# Nanobody mutations against bacterial ribosomal protein uL18

The target was the bacterial large ribosomal subunit protein uL18: MISTKRAEIRSLRRRLRVKKRLKGTAERPRLVVFRSNKQIYAQLVNDQAGKVLTGCSSLTEELKPQIKNGMKKVEVSKLVGQVLADKAKAKGINQVVFDRSLYLYHGRVKALAEGAREGGLKF

The starting nanobody, numbered sequentially along its chain: EVQLVESGGGLVQAGESLRLSCAASGSISSANALGWYRQPPGKQREGVAAIILGDDLEYAESVKGRFAISKANAKNTVYLQMNSLRPEDTAVYYCKVLLGGAYYWGQGTQVTVSS

Computed backbone of the complex, before any changes:
């Protein structure tokens, strides 16, 4: 009984430490990616303040013509990452914590991350 | 490939203004991002101002209200109007363009603000 409760407390503390390390701040926000079959979205989140600092998606009006003109989804994802990075760098954000909890690191998610790195974000 | 050439830098006194220009060798009307960066002496390059997706203006907090980014598509030129200059604004200023999935950089122009 007592040893089972202590094991549960240790497991909870480990989960809280992992969650804390992924916690976004103003100086090092959390890069979160969402995707659907057709679209990709990325946000920089300040979890400390409970605010989204900036974001970019494939639904942005200036990107939609590139999608309609036959640009591959991976290429669009890279561009979303690049534009996100340029927005972030202009705001003084140079590093992020990349949140991989929703998707595997390949395909469109990987392309977005590579675009963000090319734009100058460290992670 | 697009070539970018910055101009308008120089030595000025604190409180004065400068206007930087970045002339592109080709059209910038379809650029997804146009920006100014600077590298102060002994420090890393930092973002100053950007035009994102044609019309979203972003500024570093330290220059807000003093600097203004703009563009003239017909001239393929990006500008940075720098007012109320401070010694802390001393840096090499660089133009950056995201066009066609590629980044292009200028070679930089020196801005020196004396107290």
């Amino acid at each position: 009984m007592i040893s089972t409760k202590r094991a549960e407390i240790r497991s909870l503390r480990r989960r809280l430490r992992v969650k804390k390390r992924l916690k976004g701040t103003a100086e090092r926000p959390r890069l979160v990616v969402f995707r659907s079959n057709k679209q990709i979205y990325a946000q920089l989140v300040n979890d400390q303040a409970g605010k989204v600092l900036t974001g970019c998606s494939s639904l942005t009006e200036e990107l939609k013509p590139q999608i309609k003109n036959g640009m591959k989804k991976v290429e669009v994802s890279k561009l979303v990452g690049q534009v996100l990075a340029d927005k972030a760098k202009a705001k003084g954000i140079n590093q992020v914590v990349f949140d991989r909890s929703l998707y595997l690191y390949h395909g469109r998610v990987k392309a977005l991350a590579e675009g963000a790195r090319e734009g100058g974000l460290k992670f | 490939e697009v070539q970018l050439v910055e101009s308008g830098g120089g030595l000025v006194q604190a409180g004065e203004s400068l206007r930087l220009s970045c002339a592109a060798s080709g059209s910038i009307s379809s650029a997804n991002a146009l920006g100014w960066y600077r590298q102060p002496p002994g420090k890393q390059r930092e973002g100053v101002a950007a035009i994102i997706l044609g019309d979203d203006l972003e500024y570093a907090e330290s220059v807000k209200g003093r600097f203004a980014i703009s563009k003239a598509n017909a001239k393929n030129t990006v500008y940075l109007q720098m007012n109320s200059l401070r010694p802390e604004d001393t840096a090499v200023y660089y133009c950056k363009v995201l066009l066609g999935g590629a980044y292009y950089w200028g070679q930089g122009t020196q801005v020196t603000v004396s107290s």

Binding was never measured; all structures and outcomes here are computed predictions.

## Round 1: Asp56Ser and Glu58Arg

Together, Asp56Ser and Glu58Arg in CDR2 came out far behind the starting design in the prediction. Glu58 had formed a salt bridge with target Lys91, while Asp56 only grazed target Lys87. The variant could not be placed reliably. Arginine facing lysine is a plausible cause, but neither mutation was tested alone.

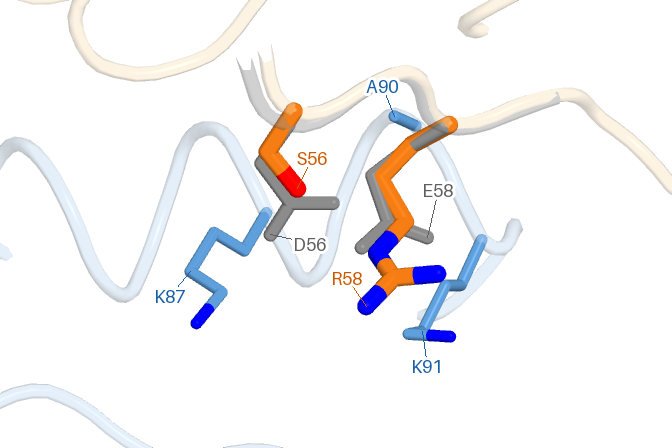
Asp56Ser and Glu58Arg overlaid on the earlier pose, with old side chains gray, new ones orange, and target Lys87, Ala90 and Lys91 blue. In every panel, a dashed line is a polar contact in that particular model; a bond that most other predictions lack is treated as absent in the text.

## Round 2: Leu53Ala and Lys96Leu

The calculation strongly disfavored Leu53Ala in CDR2 combined with Lys96Leu in CDR3. Leu53 had rested against target Thr60, Glu62, Leu63 and Val83. Lys96 had paired with target Asp86 and hydrogen-bonded to the Gly119 backbone. Either loss could explain why no convincing complex emerged.

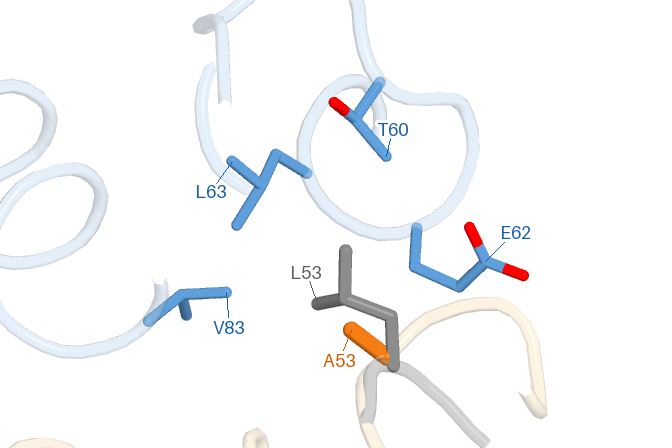
Leu53Ala overlaid on the earlier pose, beside target Thr60, Glu62, Leu63 and Val83.

## Round 3: Leu98Tyr

Leu98Tyr in CDR3 was predicted to weaken binding greatly. Leucine had nestled against target Leu79, Gln82 and Val83. Tyrosine left the binder's placement uncertain, perhaps because its large ring did not fit there.

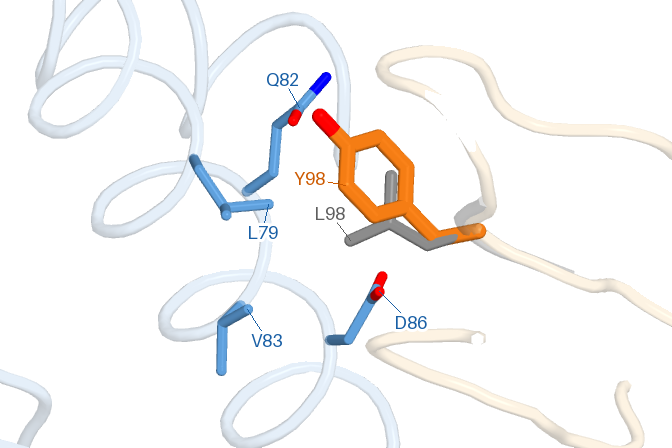
Leu98Tyr superimposed on the earlier pose, with target Leu79, Gln82, Val83 and Asp86.

## Round 4: Leu98His

Leu98His came out far ahead in the prediction and became the best design so far. Where leucine had offered only packing, histidine both lay against and hydrogen-bonded to target Gln82 and Asp86. A compact ring that can donate and accept hydrogen bonds seems to suit this polar pair. The gain came even though binder Asn32 lost contact with target Leu79 and binder Lys96 lost its salt bridge to Asp86.

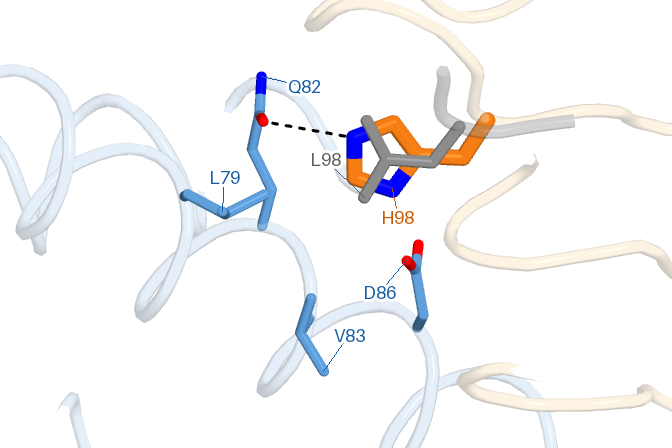
Leu98His with target Leu79, Gln82, Val83 and Asp86.

## Round 5: Tyr103Ala

Tyr103Ala in CDR3 was heavily disfavored by the calculation. Tyrosine had spanned target Gln82, Asp86, Glu118 and Gly119, hydrogen-bonding to Asp86 and the Gln82 backbone. Alanine has neither the broad ring nor the hydroxyl, which probably explains why no dependable pose remained.

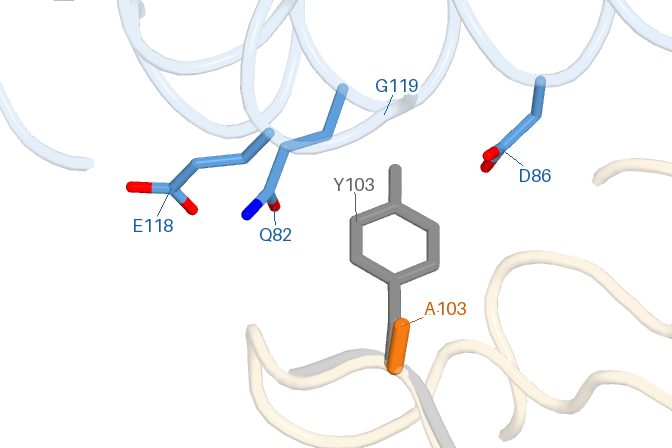
Tyr103Ala overlaid on the earlier pose, with target Gln82, Asp86, Glu118 and Gly119.

## Round 6: Leu53Tyr

With Leu53Tyr, the prediction fell behind the best design so far. Leucine had touched target Glu62, Leu63 and Val83, whereas tyrosine lay against Glu62 and Pro65. Leaving the hydrophobic Leu63 and Val83 was the likely cost. Binder Asp56 also ended up near the similarly charged target Glu62.

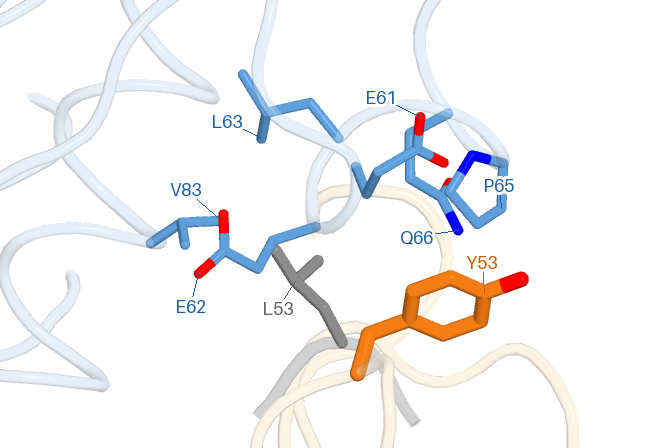
Leu53Tyr among target Glu62, Leu63, Pro65 and Val83.

## Round 7: Ile52Gln

Ile52Gln in CDR2 was predicted to weaken binding sharply. Isoleucine had leaned on target Asp86 and Lys87, and glutamine gave no trustworthy arrangement. Even charged residues have nonpolar carbons, and these may favor a branched hydrophobic neighbor over a flexible amide.

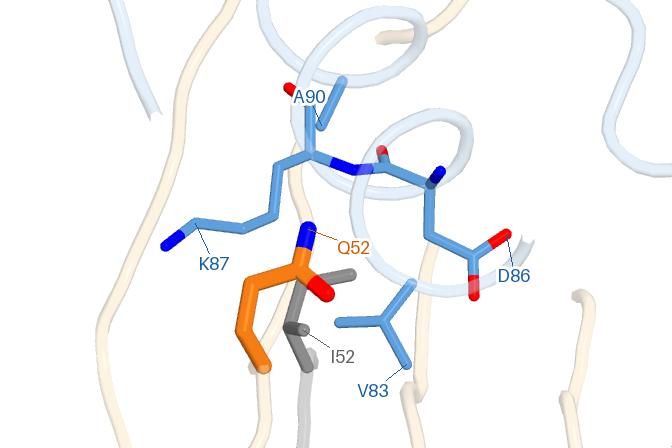
Ile52Gln with target Val83, Asp86, Lys87 and Ala90.

## Round 8: Asp56Glu

The calculation favored Asp56Glu, which was kept alongside His98. Aspartate had hardly reached target Lys87, but glutamate formed a salt bridge with it. The extra methylene apparently brought the same charge within range.

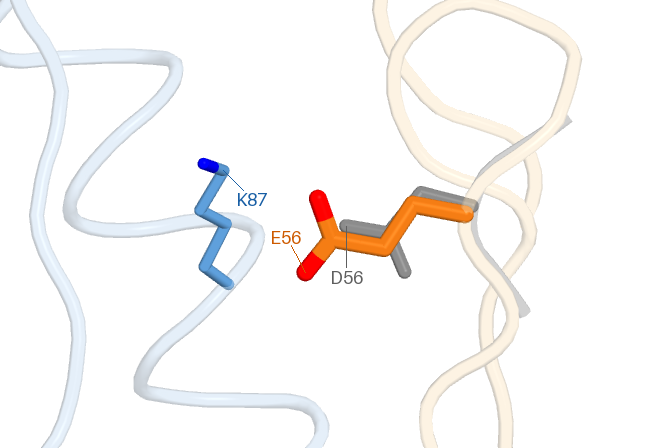
Asp56Glu beside target Lys87.

## Round 9: His98Tyr

His98Tyr finished far behind in the prediction. Histidine's hydrogen bonds to target Gln82 and Asp86 gave way to an uncertain pose. As in round 3, tyrosine was probably the wrong size or shape for this spot, despite its polar hydroxyl.

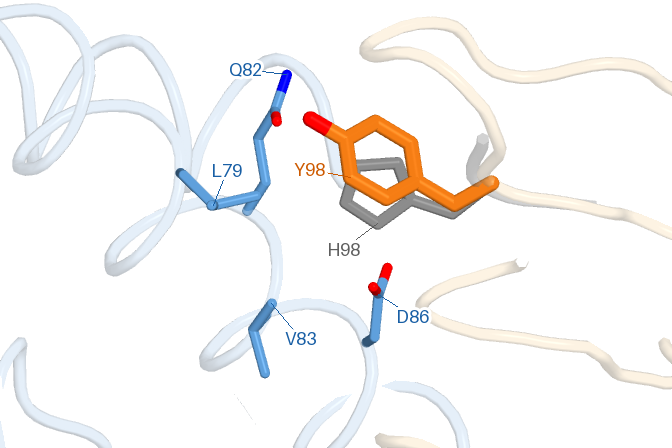
His98Tyr superimposed on the earlier pose, with target Leu79, Gln82, Val83 and Asp86.

## Round 10: Ala33His

Much weaker binding was predicted for Ala33His in CDR1. Alanine had sat directly against target Asp86, and the histidine variant could not be positioned with confidence. There may be little room here for more than a methyl group.

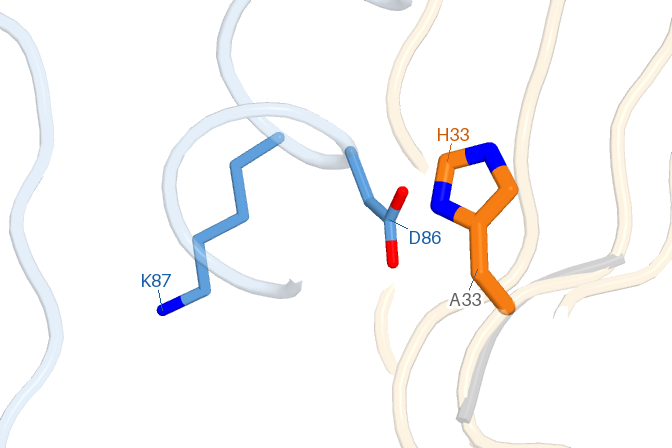
Ala33His overlaid on the earlier pose, near target Asp86 and Lys87.

## Round 11: Tyr59Ser

Tyr59Ser in CDR2 came out ahead in the prediction and was carried forward. Both side chains only brushed target Ala90 and Lys91, so the contacts do not explain the gain.

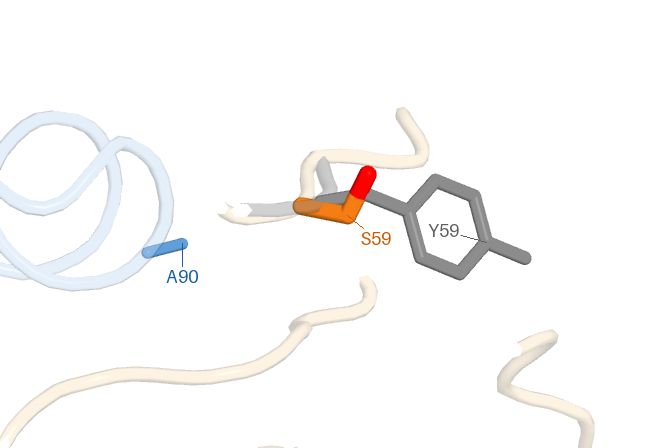
Tyr59Ser near target Ala90.

## Round 12: Ile52Thr

Ile52Thr was disfavored by the calculation. Threonine kept isoleucine's contact with target Lys87 but not with Asp86, and binder Glu56 lost its salt bridge to Lys87. Elsewhere, binder Asn32 replaced Ser30 in hydrogen-bonding to target Gln66, and binder Ala50 met target Ala90. Smaller and more polar, threonine seems only a partial substitute for isoleucine.

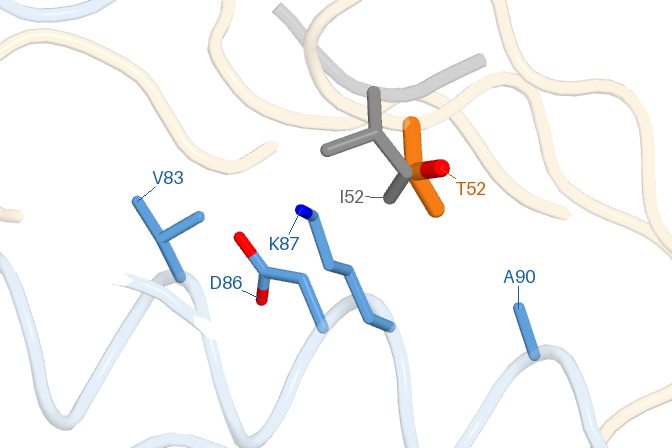
Ile52Thr with target Val83, Asp86, Lys87 and Ala90.

## Round 13: Lys96Arg and Gly101Ser

Lys96Arg and Gly101Ser, both in CDR3, were together predicted to strengthen binding, and both joined the best design so far. Arginine kept lysine's hydrogen bond to the target Gly119 backbone and restored the salt bridge with target Asp86. Ser101, like glycine, bonded through its backbone to target Gln82. Arginine's broad charged group may reach both partners more easily, though neither mutation was isolated.

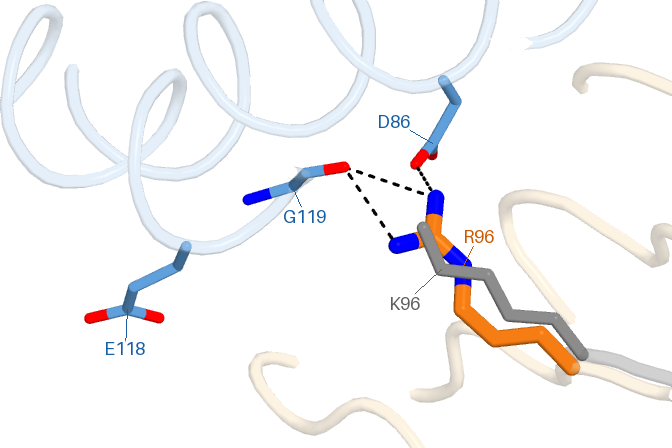
Lys96Arg with target Asp86, Glu118 and Gly119.

## Round 14: Asn32Lys and Arg96Lys

Pairing Asn32Lys in CDR1 with Arg96Lys put the design far behind in the prediction. Asn32 had touched target Gln66, Arg96 had linked target Asp86 and Gly119, and the variant had no reliable pose. Earlier designs had tolerated Lys96, which casts suspicion on Lys32, but the reversion may have contributed.

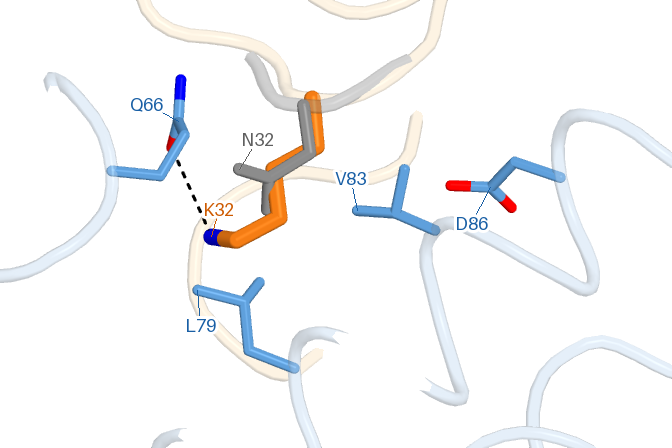
Asn32Lys with target Gln66, Leu79, Val83 and Asp86.

## Round 15: Arg96Ala

The calculation strongly disfavored Arg96Ala. Alanine made no lasting contact, giving up the salt bridge to target Asp86 and the hydrogen bond to the Gly119 backbone. Binder Tyr103 also lost touch with target Glu118. This position appears to need reach and positive charge.

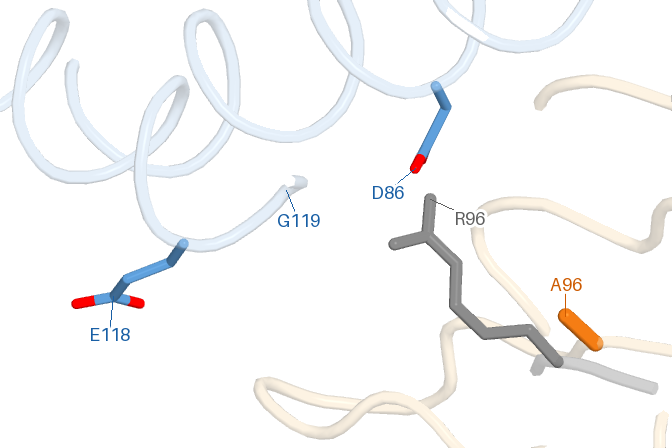
Arg96Ala with target Asp86, Glu118 and Gly119.

## Round 16: Ile52Ser and Asp55Arg

Ile52Ser with Asp55Arg, both in CDR2, was predicted to weaken binding greatly. Asp55 had lacked a consistent partner, and arginine gained packing and a salt bridge with target Glu62. Serine, however, scarcely reached target Asp86 and Lys87. Given the other results at position 52, losing isoleucine's packing probably outweighed the new bridge, although the two effects were not separated.

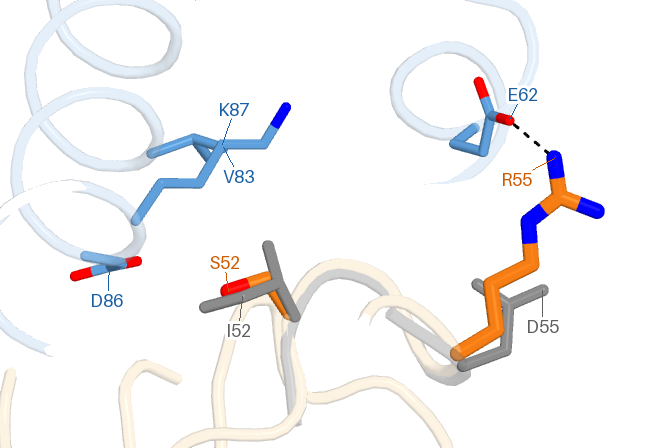
Ile52Ser and Asp55Arg with target Glu62, Val83, Asp86 and Lys87.

## Round 17: His98Arg

His98Arg came out far behind in the prediction. Arginine still lay against target Gln82 and Asp86, hydrogen-bonding to the first and forming a salt bridge with the second. However, hydrogen bonds were lost from binder Ser30, Gln44 and Tyr103 to target Gln66, Lys122 and the Gln82 backbone, respectively, while binder Asn32 gained one to Gln66. The longer side chain may have unsettled the wider interface.

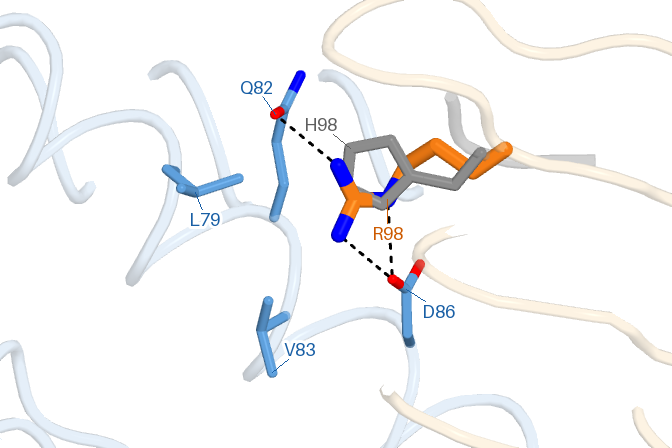
His98Arg with target Leu79, Gln82, Val83 and Asp86.

## Round 18: Leu53Asp

Leu53Asp was heavily disfavored by the calculation. Aspartate lost leucine's contacts with target Leu63 and Val83, keeping only Glu62. Binder Glu56 lost its bridge to target Lys87 and lay near Glu62, and binder Tyr103 stopped packing against target Asp86. An acid seems poorly suited to a hydrophobic patch bordered by another acid.

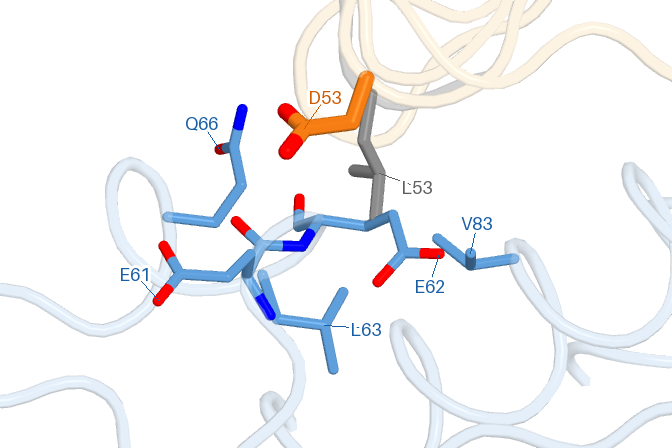
Leu53Asp among target Glu62, Leu63 and Val83.

## The best design and what the target wants

The best design overall came from round 13 and carried Asp56Glu, Tyr59Ser, Lys96Arg, Leu98His and Gly101Ser. It stood far ahead of the starting nanobody in the prediction, with a confidently modelled interface.

Its sequence: EVQLVESGGGLVQAGESLRLSCAASGSISSANALGWYRQPPGKQREGVAAIILGDELESAESVKGRFAISKANAKNTVYLQMNSLRPEDTAVYYCRVHLGSAYYWGQGTQVTVSS

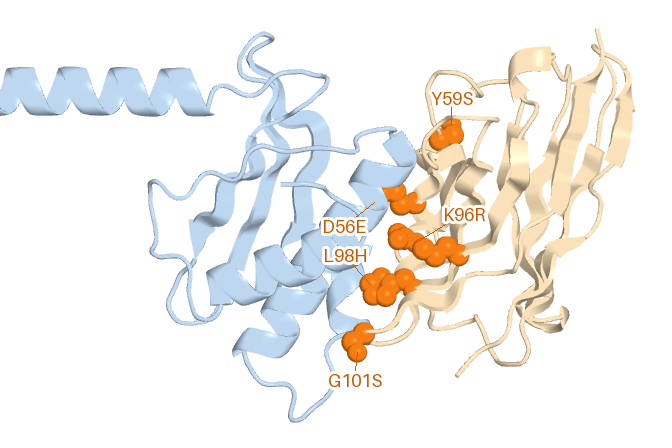
The whole final complex, with the target pale blue, the binder pale orange and side chains that differ from the start as orange spheres.

The predictions favor a CDR3 built around target Gln82 and Asp86: a compact, hydrogen-bonding histidine at 98, tyrosine at 103, and a long positive side chain at 96, probably best arginine, linking target Asp86 and Gly119. In CDR2, they favor aliphatic packing, with Ile52 against target Asp86 and Lys87 and Leu53 against target Leu63 and Val83. Nearby, binder glutamates at 56 and 58 pair with target Lys87 and Lys91. Serine at binder position 59 is also favored, for unclear reasons.

On the binder, the predictions disfavor tyrosine or arginine at 98, trimming 96 or 103 to alanine, polar replacements at 52 or 53, and probably bulk at 33. A new salt bridge did not rescue designs that gave up packing or hydrogen bonds elsewhere.